Scientist: The target is small ribosomal subunit protein uS7: MPRKVTKKLQRELKPDRKYQSVLVQRLINKSMLDGKKLLAERAVYSALEQAAKKLNSEDPLEVFEKALRNVSPNFEVKSRRVGGANYQIPFPVQGHRQLHYAFSWMVQSARARSGMPYDKRLAAEIVDAYNEAGAAFKKKEDTHKMAEANRAFAHFARG

The starting minibinder is: DEEVERIVDEVMRGEPPDEETRRMARTVVRDFRRAGVSYSEIRELLLKGKKAFGSIKTFLRFFMQ

Computed backbone of the complex, before any changes:
């Protein structure tokens, strides 16, 4: 007999089995290829342990959470038409969209690394993000640079 | 017009000569002026973008993708 679903409008996500973290489960789901959940799960757990070891940390979850916070943006840029051209205009992002960009950028940046298995690539990206470096952090940083300049413009528009 | 070129000259100061970058800057000034943004506000937007990205060329290429 199915249990009553809560008010959530999105698919409810259960925590991962090892760290009991919804964030770790989201990383597993983002890392999954061709529906191969077990392979993605093993790769993520390996990556988290490798990253913690590299940073001399006893807490792989804390390492991941800090890395994730470091690459979570407060803004996104959207293409908008102004006169005859398109411009990258910043808009604030909230809650789940901040995490959406953080997970997407971290996995994309890890996959773009070369010369090693995915678990090592993900570990390297997490270590770099923890240290405010790497491609995922640079994506967040560039977005914030754009938002800073365009936010000043928005303050001058009076209409 | 004179104010457009004055702003473009100012934001190009200290930059290598580059006709494409000048053209992009003119486009921003004209588009935003027609949209009702004052020349003073456009000038400040371009100068802040230049500072944040290290050069006007780098800023404009990101801003006008």
């Amino acid at each position: 007999m199915p249990r009553k679903v809560t008010k959530k409008l999105q698919r409810e996500l259960k925590p991962d089995r090892k760290y009991q973290s919804v964030l770790v489960q989201r990383l597993i789901n983002k890392s999954m290829l061709d529906g191969k959940k077990l392979l993605a799960e093993r790769a993520v757990y390996s990556a988290l342990e490798q990253a913690a070891k590299k940073l001399n940390s006893e807490d792989p979850l804390e390492v991941f959470e800090k890395a994730l916070r470091n690459v979570s943006p407060n803004f996104e840029v959207k293409s908008r038409r102004v006169g005859g051209a398109n411009y990258q205009i910043p808009f604030p992002v909230q809650g789940h969209r901040q995490l959406h960009y953080a997970f997407s950028w971290m996995v994309q940046s890890a996959r773009a690394r070369s010369g090693m298995p995915y678990d090592k690539r993900l570990a390297a990206e997490i270590v770099d993000a923890y240290n405010e470096a790497g491609a995922a952090f640079k994506k967040k940083e560039d977005t914030h640079k754009m938002a800073e300049a365009n936010r000043a413009f928005a303050h001058f528009a009076r209409g | 017009d004179e104010e457009v070129e004055r702003i473009v000259d100012e934001v190009m100061r200290g930059e290598p000569p580059d006709e494409e970058t000048r053209r992009m800057a003119r486009t921003v000034v004209r588009d935003f002026r027609r949209a009702g943004v004052s020349y003073s506000e456009i000038r400040e937007l371009l100068l802040k973008g230049k500072k944040a990205f290290g050069s006007i060329k780098t800023f404009l290429r990101f801003f006008m993708q």

Colleague: Every structure and outcome here comes from computed predictions of the interface, not from measurements of binding.

Scientist: The first trial is E44F, in the binder's helix 3. The glutamate has no stable contact with the target. What does phenylalanine do there?

Colleague: It is predicted to be tolerated, with no real change, so the starting design remains the baseline. The ring finds no lasting partner either, which probably explains why the extra hydrophobic surface adds nothing.

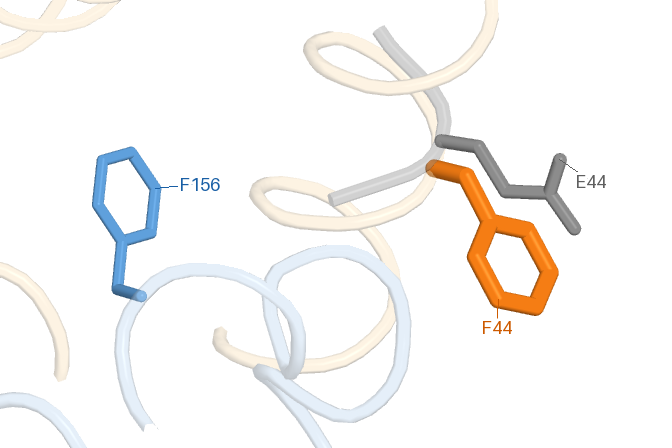
Binder mutation E44F near target F156, with the old side chain in gray, the new one in orange and the target in blue. The close-ups each come from a single predicted structure, whose polar contacts are dashed; the text counts only contacts that most of the models share.

Scientist: What about A52L, in the same helix? The alanine only grazes target K145.

Colleague: Predicted affinity is higher, and A52L enters the baseline. Leucine rests against target K145, E148 and A149, and its backbone hydrogen-bonds to K145. Binder L45 also gains target A149, while binder F53 gains target D142. The longer side chain seems to fill space along the target helix that alanine cannot reach.

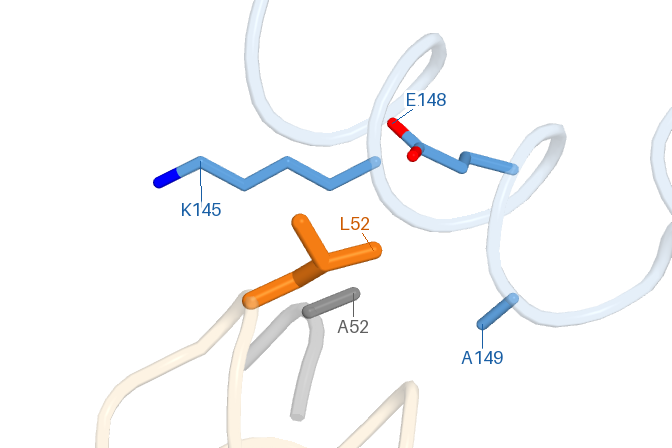
Binder mutation A52L with target K145, E148 and A149.

Scientist: Next is D31V+F63T. What do the original residues touch?

Colleague: D31, in helix 2, contacts target V82, G83 and Y87, hydrogen-bonding to Y87 and the G84 backbone. F63, in helix 4, lies against target Y87, Q88, I89 and M146, with a hydrogen bond between its backbone and that of Q88. The pair is predicted to be severely damaging and is dropped. No reliable bound arrangement emerges. Losing aspartate's hydrogen bonds, the aromatic packing or both could be responsible.

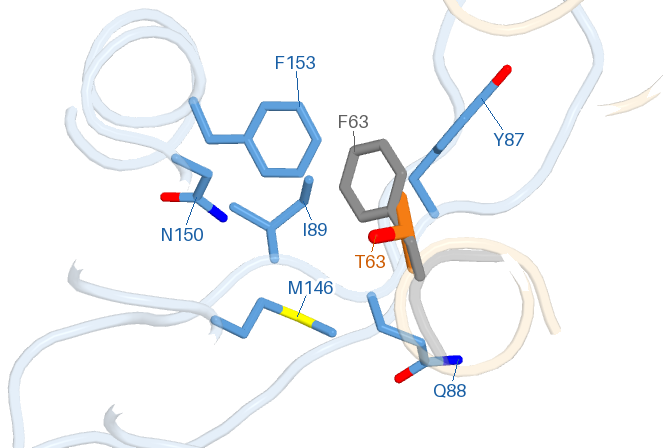
Binder mutation F63T with target Y87, Q88, I89, M146, N150 and F153.

Scientist: And L52A+T58S? L52 covers target K145, E148 and A149, while T58, in helix 4, has no consistent partner.

Colleague: Predicted affinity is lower, so the baseline stands. A52 touches only target K145, and S58 stays unengaged. Binder F63 gains target F153, but binder V37 loses it, and binder L45 loses target A149. Since this reverses the earlier substitution, the missing leucine is the likely cause, although T58S is not tested alone.

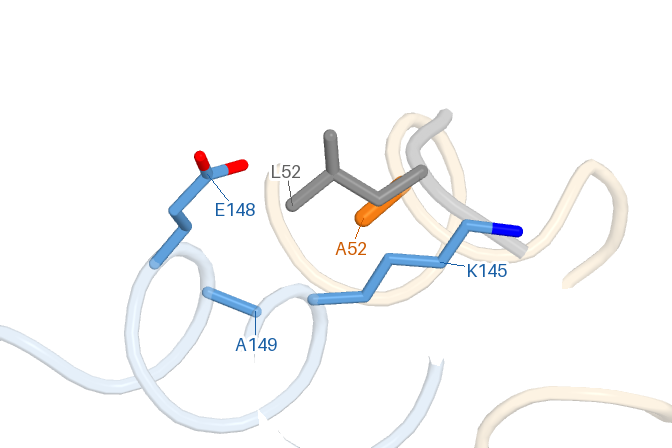
Binder mutation L52A with target K145, E148 and A149.

Scientist: F32I+L52Y changes that leucine along with F32, which sits in helix 2 against target V82, Y87, F153 and F156. How does it fare?

Colleague: It is predicted to be harmful and is not kept. Y52 touches the same residues as leucine but lacks the backbone hydrogen bond, and I32 retains only target F153. Among other shifts, binder L45 loses target A149 and binder F62 loses target D142. Isoleucine may be too small to span the target's strands and helix, though either mutation could contribute.

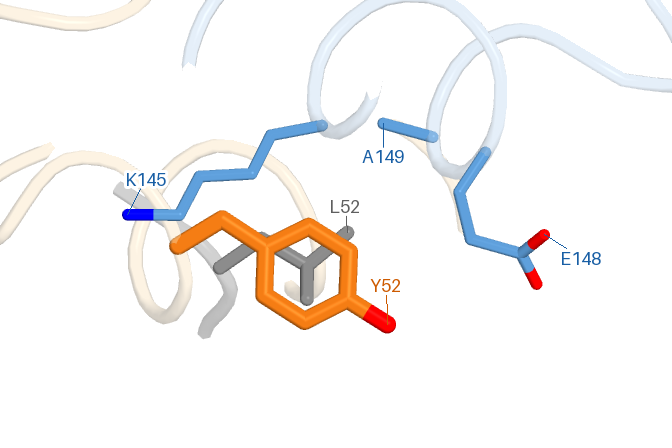
Binder mutation L52Y with target K145, E148 and A149.

Scientist: What happens with F32L+F59G? F32 has those same partners, and F59, in helix 4, leans on target M146.

Colleague: Predicted affinity is far lower, and the baseline is unchanged. The binder cannot be placed with confidence, so its new contacts are unknown. Both mutations remove aromatic rings, and glycine may also loosen helix 4, but their effects cannot be separated.

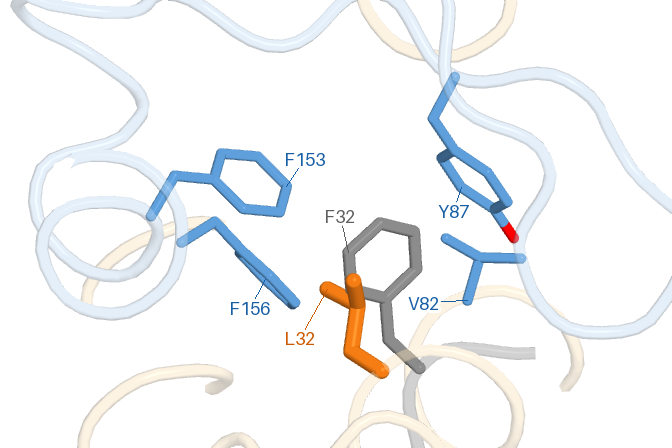
Binder mutation F32L with target V82, Y87, F153 and F156.

Scientist: Then comes A35E in helix 2, where alanine contacts target F156.

Colleague: That is predicted to be harmless, without a benefit, and is not carried forward. Glutamate gives up F156 and just brushes target V82, suggesting that the alanine's contact contributes little.

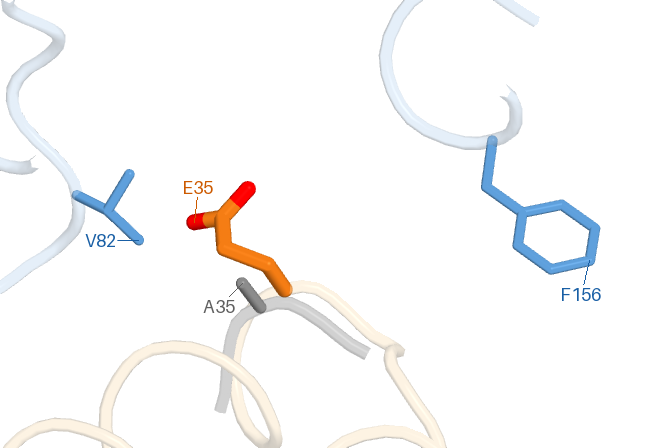
Binder mutation A35E with target V82 and F156.

Scientist: How about K48R? This helix 3 lysine touches target A149 and sits near the positive charge of target R151.

Colleague: Predicted affinity is essentially unchanged, so the baseline keeps lysine. Arginine contacts target E148 as well as A149, but still puts a positive charge near R151. Binder F59 gains target A149, while binder F53 loses target D142. These small shifts may offset one another.

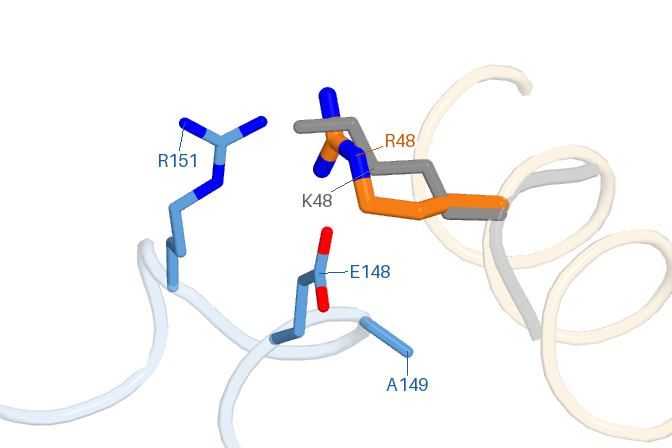
Binder mutation K48R with target E148, A149 and R151.

Scientist: In D31I+F53L, the aspartate starts out hydrogen-bonded to target G84 and Y87, and F53, in helix 3, lies on target D142, K145 and M146. What is the result?

Colleague: The combination is predicted to be very harmful, and neither mutation stays. There is no trustworthy model of the complex. Isoleucine cannot make aspartate's side-chain hydrogen bonds, and leucine offers less surface than phenylalanine, so both are plausible causes.

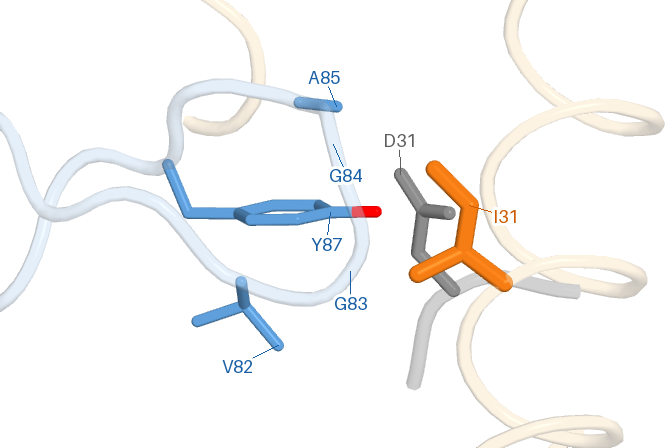
Binder mutation D31I with target V82, G83, G84, A85 and Y87.

Scientist: What does D31L do by itself, at that same contact with target V82, G83, G84 and Y87?

Colleague: It sharply lowers predicted affinity, so D31 stays. Again no dependable placement emerges, and here a single mutation accounts for it. Leucine is roughly aspartate's shape but nonpolar, which suggests that the hydrogen bonds to the target's glycine loop and Y87 help anchor the binder.

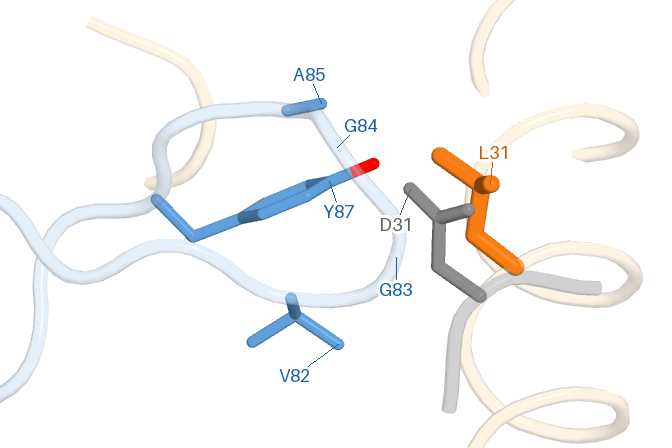
Binder mutation D31L with target V82, G83, G84, A85 and Y87.

Scientist: And F32P+F63L? F32 meets target V82, Y87, F153 and F156, while F63 meets target Y87, Q88, I89 and M146.

Colleague: This trial is predicted to be highly damaging, leaving the baseline as it is. The binding geometry becomes uncertain. Proline may distort helix 2, and both mutations take rings away from target Y87, but neither can be singled out.

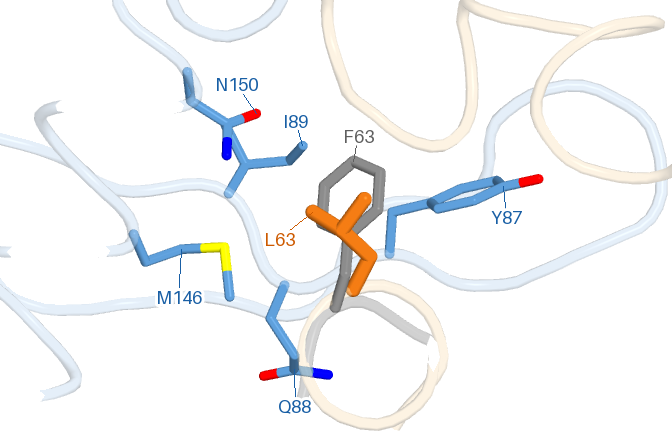
Binder mutation F63L, overlaid on the earlier design's pose, with target Y87, Q88, I89, M146 and N150.

Scientist: Next is L45W. The leucine, in helix 3, nestles against target A149, N150 and F153.

Colleague: Predicted affinity is lower, and tryptophan is not adopted. It keeps those partners and even adds hydrogen bonds to target N150 and the A149 backbone, so the contacts do not explain the result. Its large double ring may simply be an awkward fit.

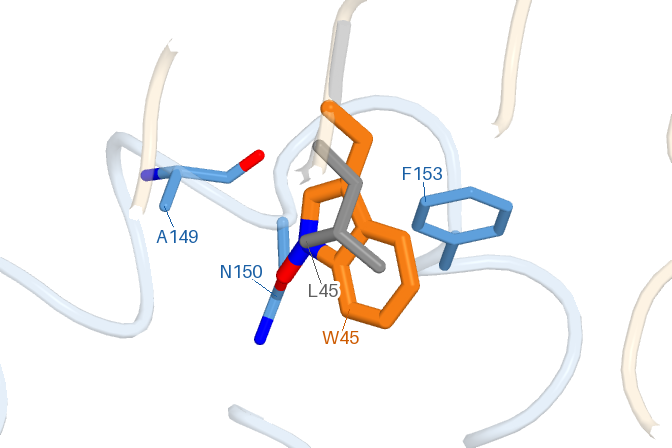
Binder mutation L45W with target A149, N150 and F153.

Scientist: What about L45F+K48R? That replaces the same leucine, plus the lysine beside target A149 and R151.

Colleague: Together they are predicted to be advantageous, and both join A52L in the baseline. F45 keeps target A149, N150 and F153 and adds M146. R48 touches target A149 and forms a salt bridge with E148. K48R alone makes little difference, so the gain probably needs F45, by itself or in cooperation with arginine. Phenylalanine may fill this site more fully than leucine without tryptophan's bulk.

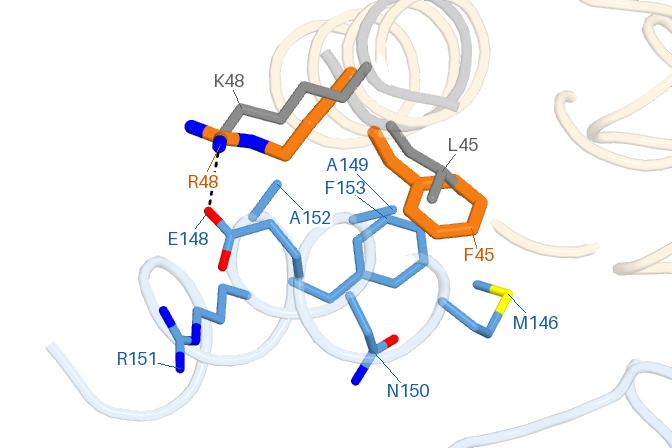
Binder mutations L45F+K48R with target M146, E148, A149, N150, R151, A152 and F153.

Scientist: R6E reverses a charge in helix 1, where the arginine has no persistent target contact. What follows?

Colleague: Predicted affinity stays about level, and the baseline retains R6. Glutamate does not engage the target either, so this position is probably too remote for its charge to matter much.

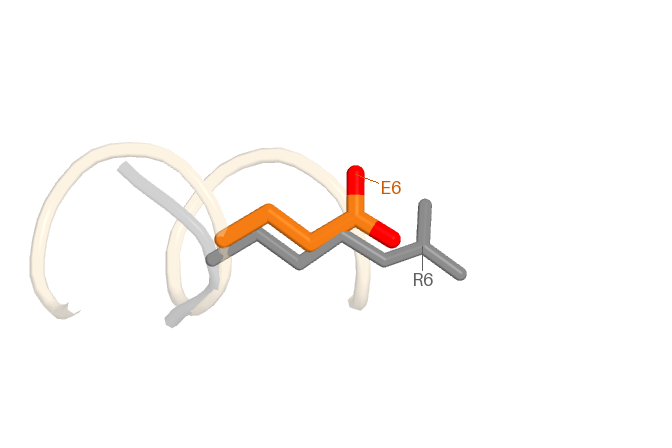
Binder mutation R6E, with no target residue near enough to show.

Scientist: Then there is D31W+E41M. What are those residues doing in the current baseline?

Colleague: D31 hydrogen-bonds to target Y87 and the backbones of G84 and now A85. E41, in helix 3, touches target F156. Replacing them is predicted to be strongly damaging, so both are retained. The variant has no credible bound structure. Given D31L, losing aspartate could be enough, while the effect of E41M remains unknown.

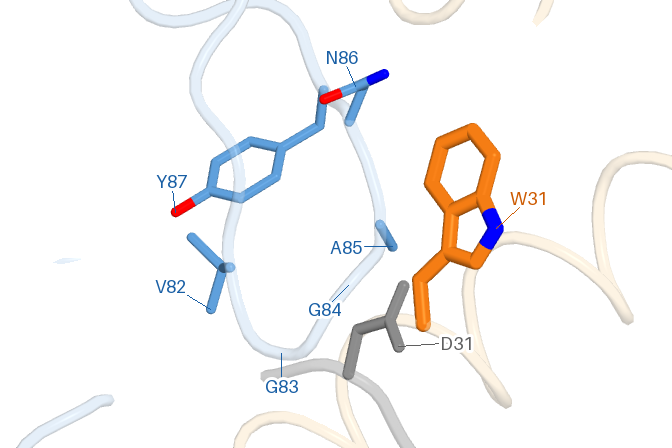
Binder mutation D31W with target V82, G83, G84, A85, N86 and Y87.

Scientist: How does V28Y+F62K compare? V28, in helix 2, contacts target Y87, and F62, in helix 4, contacts target V77, D142 and M146.

Colleague: Its predicted affinity is much lower, and it is set aside. Y28 hydrogen-bonds to target N150 and K62 forms a salt bridge with target D142, but the original packing at both positions disappears. Binder F45 also trades target M146 and A149 for A152, among other rearrangements. The new polar contacts apparently cannot repay the lost hydrophobic packing, though each mutation's share is unclear.

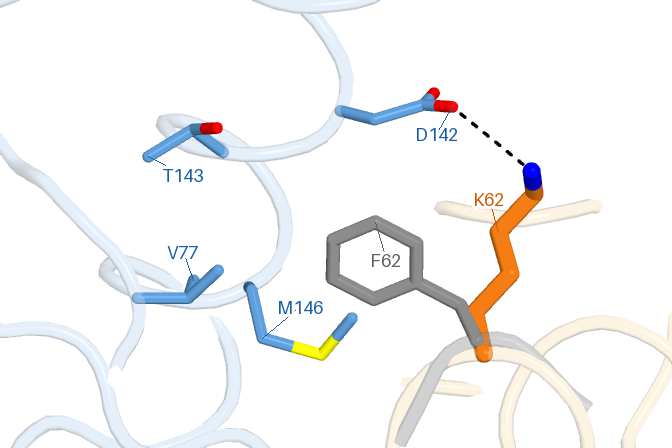
Binder mutation F62K with target V77, D142, T143 and M146.

Scientist: And D31Y+F53I? D31 holds the target's glycine loop and Y87, while F53 covers target D142, K145 and M146.

Colleague: The pair is predicted to be seriously harmful, so the baseline holds. No convincing placement is found. Tyrosine can hydrogen-bond, but is probably too long to reproduce aspartate's geometry. Isoleucine may also cost packing at position 53.

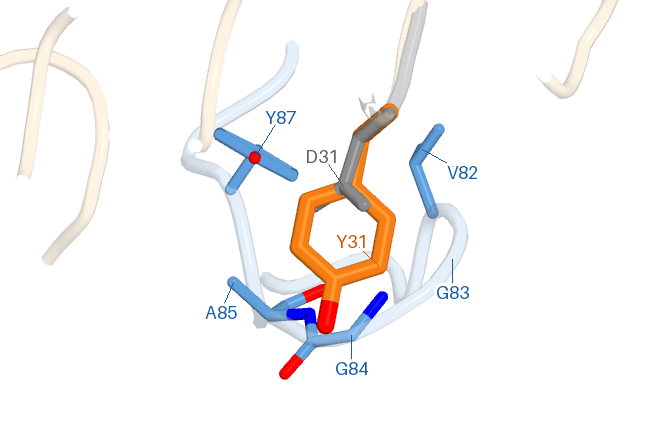
Binder mutation D31Y, overlaid on the earlier design's pose, with target V82, G83, G84, A85 and Y87.

Scientist: Which design comes out best overall?

Colleague: It is L45F+K48R+A52L, with a confidently modelled interface and far higher predicted affinity than the start. Its sequence is: DEEVERIVDEVMRGEPPDEETRRMARTVVRDFRRAGVSYSEIREFLLRGKKLFGSIKTFLRFFMQ

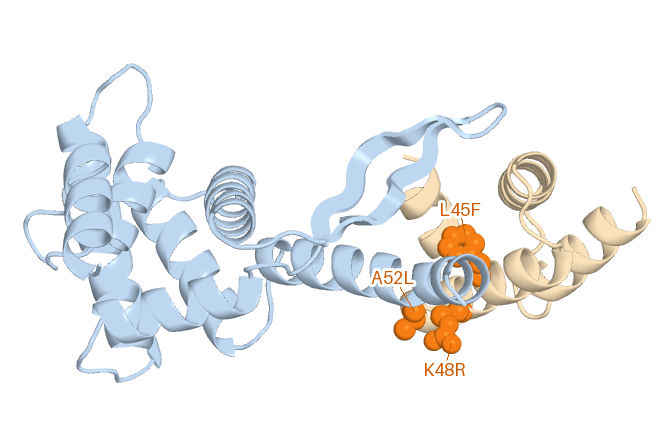
The whole final complex, with the target in pale blue, the binder in pale orange and the side chains that differ from the start as orange spheres.

Scientist: So what does this target want from a binder?

Colleague: The predictions favor a polar anchor beside a broad hydrophobic face. The anchor is binder D31, hydrogen-bonded to target G84, A85 and Y87. Binder V28, F32 and F63 gather around Y87, with F32 also reaching target F153 and F63 pairing its backbone with target Q88. Binder F53, F59, F62 and F63 surround target M146. Along that target helix, the predictions favor leucine at binder position 52 and phenylalanine at 45, accompanied by R48 facing target E148.

They argue against hydrophobic or aromatic replacements for binder D31, tryptophan at 45 and alanine at 52. Replacing the interface phenylalanines with smaller or charged residues also looks unfavorable, though that evidence comes only from paired mutations. The substitutions at binder positions 6, 35 and 44 leave predicted affinity about the same, and an added hydrogen bond or salt bridge does not by itself ensure a predicted gain.